# Fitting a helical minibinder to an ester cyclase

The site on the ester cyclase from *Nitrososphaera* sp. posed a problem of mixed chemistry. Its strands and neighbouring helices and loops presented methionines and other nonpolar side chains, interspersed with polar groups that are costly to bury without a hydrogen-bonding partner. A 73-residue minibinder lay across this surface with two helices joined by a loop. All structures and outcomes here were computed by a predictive model, not measured, and real binding may differ.

Target sequence: MSSQFGPAVKRAIDAFNNPADRTGYFGLYDQNVVLHGFPAGLPPGIEGLKAFYAGLWKAFPDCRLELSNVVTQGDRVATMYTFRATHRGEFMGVPATGRRVEVTGMTILRFVGDRCVERWDVADMLSLMQQIGPK

Starting binder: SSSSFFLKSVARDAKKTLKLFEEIIPDQEDPEEKEIVREMLKLLLKNNKKLLKLLDKSSDDDDDDDDDFSSSS

Predicted structure:
Amino acid sequence: MSSQFGPAVKRAIDAFNNPADRTGYFGLYDQNVVLHGFPAGLPPGIEGLKAFYAGLWKAFPDCRLELSNVVTQGDRVATMYTFRATHRGEFMGVPATGRRVEVTGMTILRFVGDRCVERWDVADMLSLMQQIGPK
Amino acid sequence: SSSSFFLKSVARDAKKTLKLFEEIIPDQEDPEEKEIVREMLKLLLKNNKKLLKLLDKSSDDDDDDDDDFSSSS
């Protein structure tokens, strides 16, 4: 809340939540950001992050992200999040179902200055796959 | 399969991330907030383990060792 990183994180989340143009989200990150909890085989650095979110936003074009339980310790911000969207494109081999999804997760951001240089992420992938899987 | 490999790699990273959360939170959190975060950590760990078991059921490679996704694995 009263973190030195609060304004930068808020700007990034506001951009993430702008379906007309989400690319401002990437301004939070260093070009050489190191990512953990993202699919193997992505390009290194910010290009990997861009590749991942291009796919995510195509599958869930109306998605919104809400942060909660934000903790700042030293150069790190840790938070829980809720991702809400409609499944409108192929994701992880599953064709669009039209279903609403709600997925929780946790992320840790490590900063140098006002740019995130390393991120650890974990999402509730079982819950997501159950929400878009066969009934 | 490639989907199984992808999800297994993500689940291994998830365990490491959850351990980092445990290291960050205890020193500066309200006890009630600490409990909320601990319950989310448990849920995410449990669900990632369950997902991996479902994927291993299709691959049939598991020795049934009941491993806890060691970060040093």

Each candidate carried substitutions in the binder and was compared with the baseline, the best design up to that point.

## L20I and I36K

L20, on the first helix, touched target I108 and W120, while I36, on the second, met target M80. Replacing both gave a predicted gain and a new baseline. I20 retained only target W120, and K36 merely grazed the surface. Binder F21 and L44 now reached target V122, so repacking nearby may have helped.

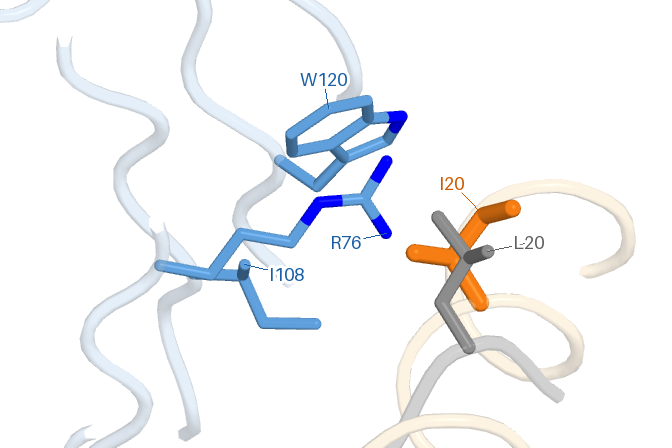
L20I beside target R76, I108 and W120, with the old side chain gray, the new one orange and target residues blue. Dashes in these pictures mark polar contacts in a single prediction; only those that persist from model to model count as bonds in the text.

## F6R and M40F

First-helix F6 rested on target P39, and second-helix M40 on the target's strand residues M80, T104 and M106. The candidate underperformed in silico. Both replacements kept these contacts and F40 added target G105, but binder F21 lost target T107. A rigid ring may have fitted less well than flexible methionine.

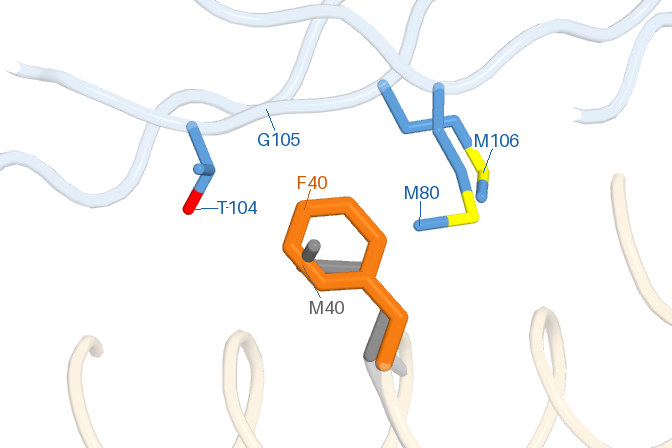
M40F with target M80, T104, G105 and M106.

## V37T, M40A and S72M

On the second helix, V37 brushed target M80 and M106, which M40 covered along with target T104. S72, in the tail, had no stable partner. Predicted binding was much weaker. T37 met target M106 and M72 stayed free, but A40 reached only target M80, probably leaving nonpolar surface uncovered.

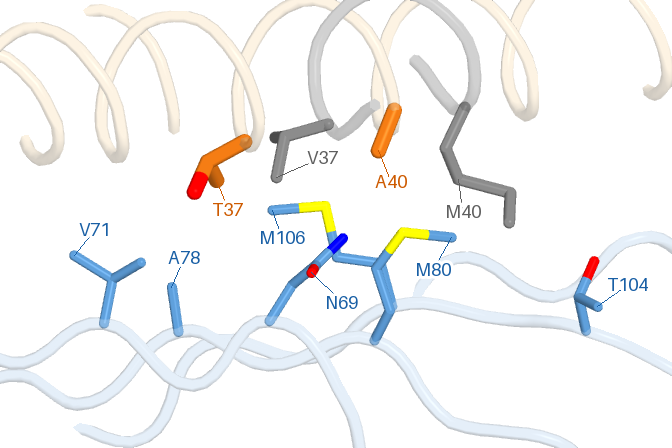
M40A and V37T near target M80, T104 and M106.

## I24L, E33Q and S71W

Loop residue I24 touched target R76 and I108, second-helix E33 hydrogen-bonded to target N69, and S71 made no lasting contact. The calculation disfavored these substitutions. L24 added target Q73 and W71 remained unengaged, while Q33 lost the hydrogen bond, a possible source of the penalty.

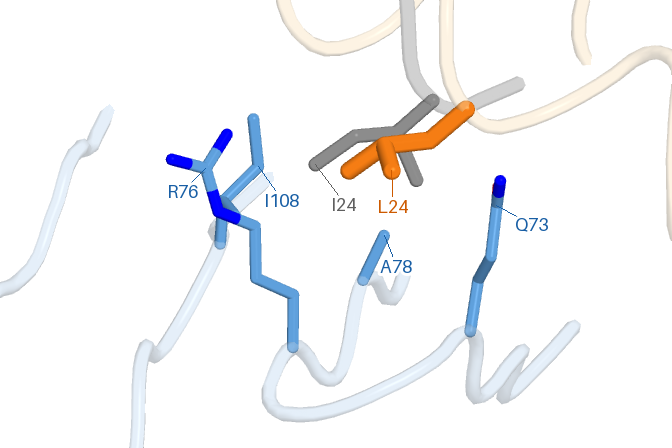
I24L among target Q73, R76, A78 and I108.

## F6M and M40K

F6 lay against target P39, and M40 against target M80, T104 and M106. The result was a predicted loss. M6 moved to target M92, and K40 hydrogen-bonded to target T104. That bond may not have repaid the cost of placing a charge beside two methionines.

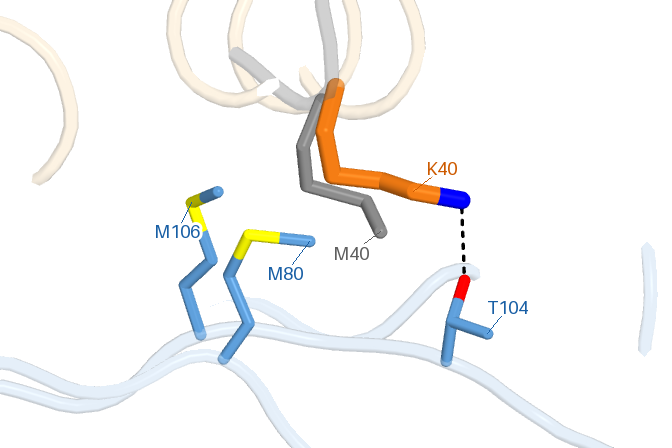
M40K facing target M80, T104 and M106.

## S4I, D13S and I24W

On the first helix, S4 had no regular partner and D13 bonded to the backbone of target G37. I24 met target R76 and I108. This candidate outperformed the baseline in silico and replaced it. I4 stayed free, S13 kept the bond, and W24 leaned on target Q73. Serine may have supplied the same bond without the cost of desolvating a charge, although its effect was not isolated.

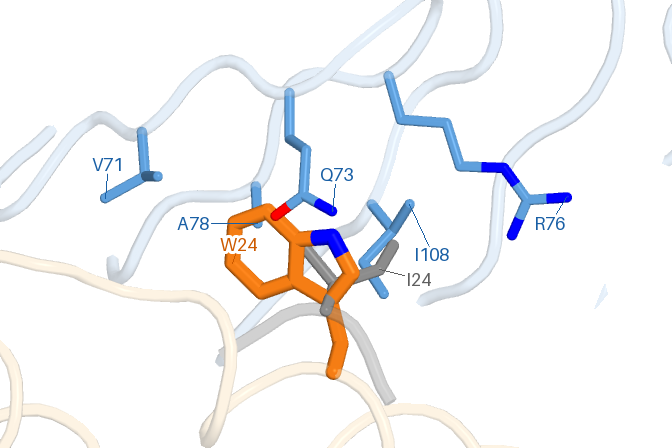
I24W near target Q73, R76, A78 and I108.

## A14E, K50E and L51F

First-helix A14 touched target V122. On the second helix, K50 and L51 shared target L126, with L51 also meeting target M125. Predicted binding was essentially unchanged, and the baseline stayed. F51 added target M129, and E50 kept its contact. E14 bonded to the backbone of target A123 but approached the like charge of target D121, effects that perhaps cancelled.

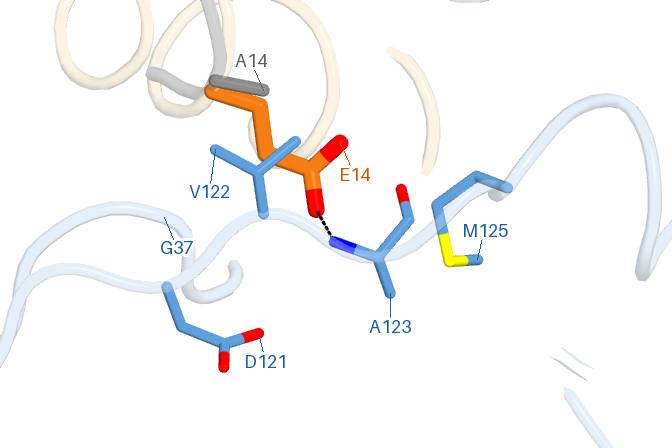
A14E beside target D121, V122 and A123.

## V10Q and A14M

V10 and A14, a helical turn apart, touched only target P39 and V122, respectively. The pair of substitutions was predicted to strengthen binding and was carried forward. Q10 added target F38 and M125, M14 added target G37, A123 and M125, and binder T17 gained a bond to the target's G37 backbone. Together, the longer, uncharged side chains probably filled vacant space.

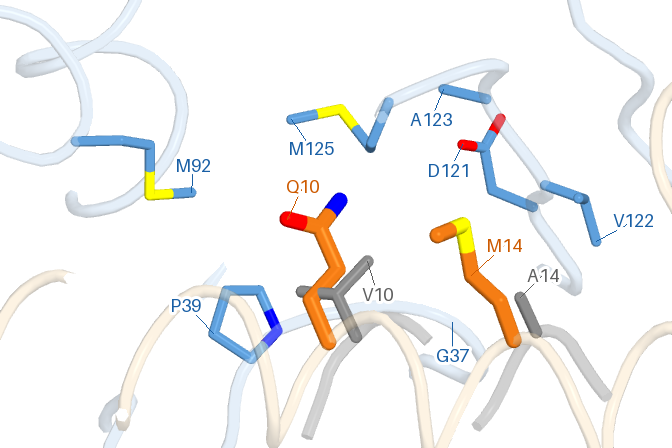
V10Q and A14M with target G37, P39, V122, A123 and M125.

## E33K, V37S and M40F

E33 bonded to target N69, V37 touched target N69 and M80, and M40 spanned target M80, T104 and M106. A predicted loss followed. K33 made hydrogen bonds involving backbone atoms, S37 bonded to target N69 but left M80, and F40 added target G105. The new polar contacts apparently did not compensate for altered nonpolar packing.

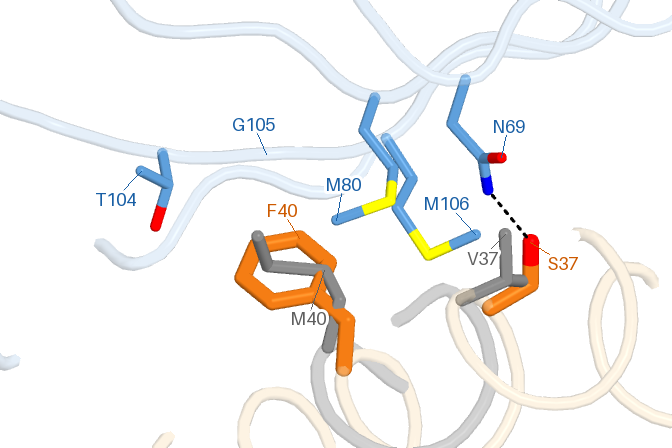
M40F and V37S near target N69, M80, T104 and M106.

## L44Q and K50G

Second-helix L44 nestled among target G105, M106, V122 and D124, while K50 lay on target L126. The calculation strongly disfavored this candidate. Q44 hydrogen-bonded to target T104 and D124, and G50 scarcely reached its partner. Burying an amide in largely nonpolar surroundings may have been costly, and glycine could also have loosened the helix.

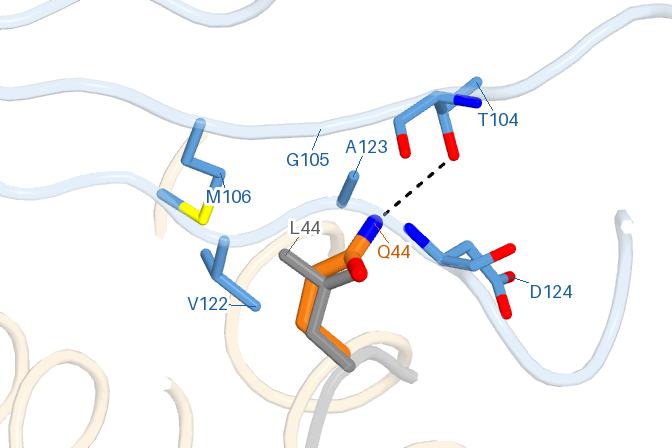
L44Q among target T104, M106, V122 and D124.

## S9E and M40F

First-helix S9 bonded to the backbone of target A40, and binder M40 covered target M80, T104 and M106. The predicted loss was large. F40 again added target G105, while E9 kept its contact but lost the bond, suggesting that a short hydroxyl suited this target loop better.

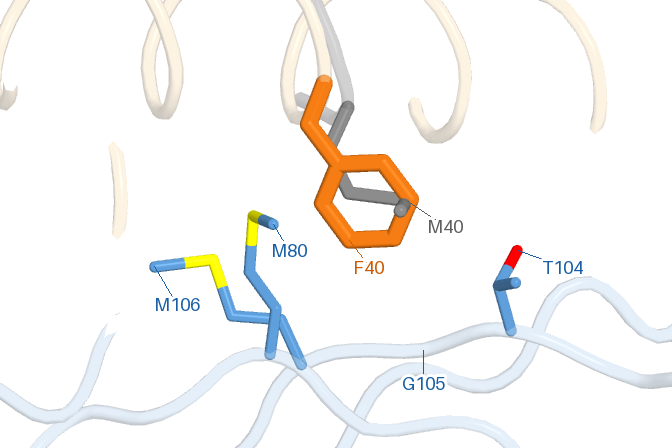
M40F against target M80, T104, G105 and M106.

## S3L, V37S and S58Q

Early in the first helix, S3 touched target M92 and bonded to the backbone of target G93. V37 met target N69 and M80, and S58 was unengaged. The candidate underperformed badly in silico. L3 lost the bond, S37 only skimmed the target, and Q58 stayed free. Weakening two separate anchors could explain the decline.

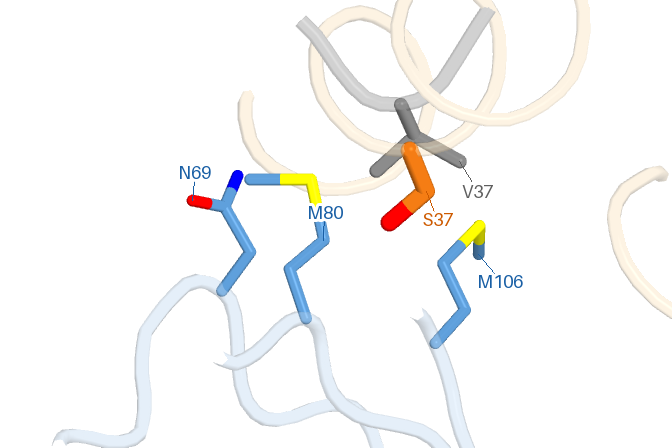
V37S with target N69, M80 and M106.

## F6M and E33H

F6 now contacted target P39, L42 and M92, while E33 bonded to target N69. The calculation showed no clear preference, so the baseline was retained. M6 kept only target P39, whereas H33 preserved the bond and added target V71, possibly balancing the lost packing.

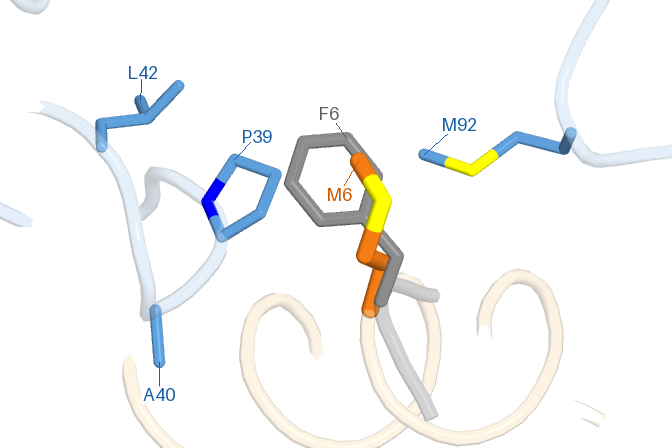
F6M near target P39, A40, L42 and M92.

## F21E and N47Y

First-helix F21 covered target M106, T107, I108, W120 and V122. Second-helix N47 bonded to target D124 and touched target L126. These substitutions were predicted to weaken binding greatly. The binder shifted, and E21 retained only target I108, although Y47 bonded to target T104 and G105. Exchanging a central aromatic ring for a charge was a likely cause, but the bulky tyrosine may have contributed.

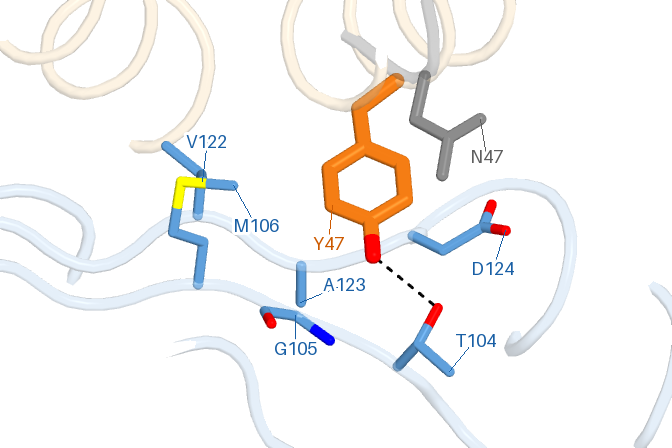
N47Y near target T104, G105 and D124, with the old binder overlaid on the new pose.

## S2P, T17I and E33K

S2 had no lasting contact, T17 touched target W120 and V122 while bonding to target G37, and E33 bonded to target N69. Predicted binding fell sharply. P2 stayed free, I17 kept the packing without the bond, and K33 switched to target V70 and V71. Binder S3 and L7 also left target M92, so the first helix may have been less securely seated.

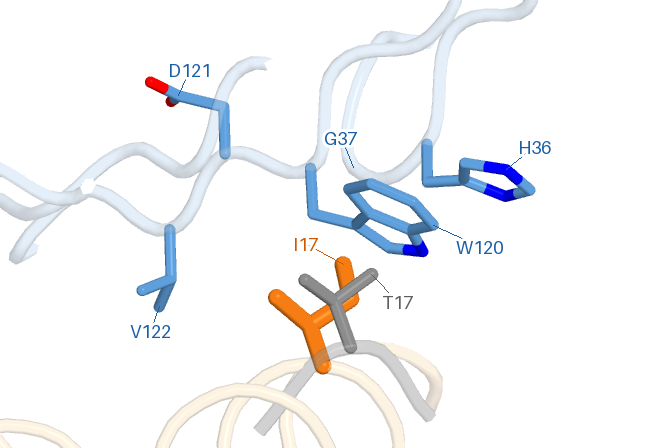
T17I beside target G37, W120 and V122.

## E33R and L41H

E33 bonded to target N69, and L41, further along the same helix, lightly touched target M106. The outcome was a large predicted loss. In a shifted pose, R33 bonded to the backbone of target T72, H41 had no stable partner, and binder S3 and L7 lost target M92. Leucine may have supported the binder's own fold, though these contacts could not establish that.

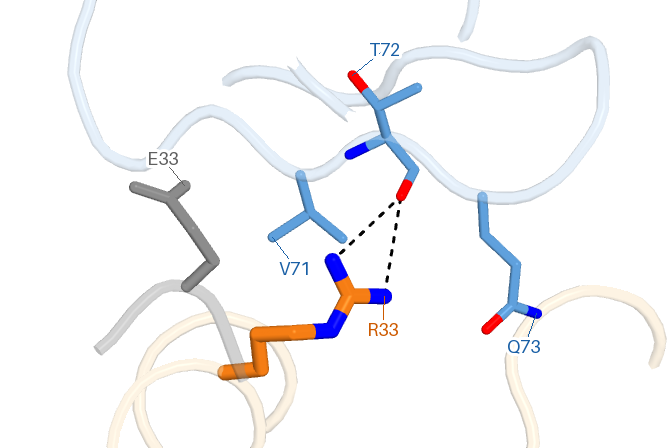
E33R near target V71, T72 and Q73, with the old binder overlaid on the new pose.

## The design with S4I, V10Q, D13S, A14M, L20I, I24W and I36K

The best design was the baseline established by V10Q and A14M. It far outperformed the starting binder in silico, and its interface was predicted with confidence.

Final binder: SSSIFFLKSQARSMKKTLKIFEEWIPDQEDPEEKEKVREMLKLLLKNNKKLLKLLDKSSDDDDDDDDDFSSSS

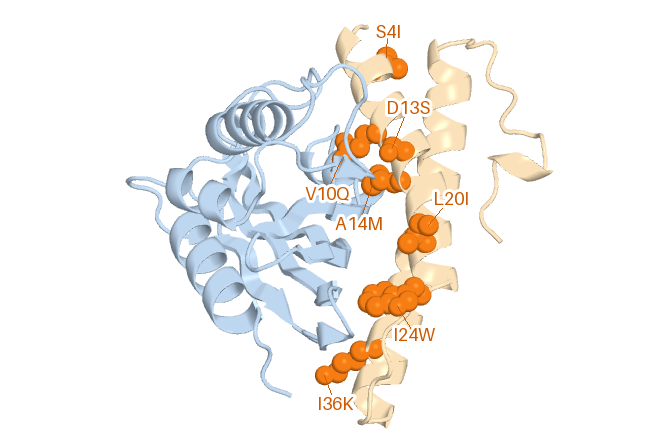
The final complex, with the target pale blue, the binder pale orange and side chains differing from the start as orange spheres.

## What this target wants from a binder

The predictions favored a nonpolar centre, with binder F21, M40 and L44 covering the strands around target M106, and V37 beside target M80. They also favored longer, neutral side chains at binder positions 10 and 14, reaching target M125. In the final complex, binder W24 covered target Q73, R76, A78 and I108.

Around this centre, the favored design used small hydroxyl side chains at binder positions 3, 9, 13 and 17 to bond to the target's loop backbones. Binder E33 and N47 supplied polar partners for target N69 and D124.

Because substitutions came in groups, their individual roles remained inferences. The predictions nonetheless argued against charge at binder positions 21 and 40, alanine or phenylalanine at 40, polar replacements at 37 and 44, and lysine or arginine at 33. They generally disfavored trading established nonpolar packing for new hydrogen bonds.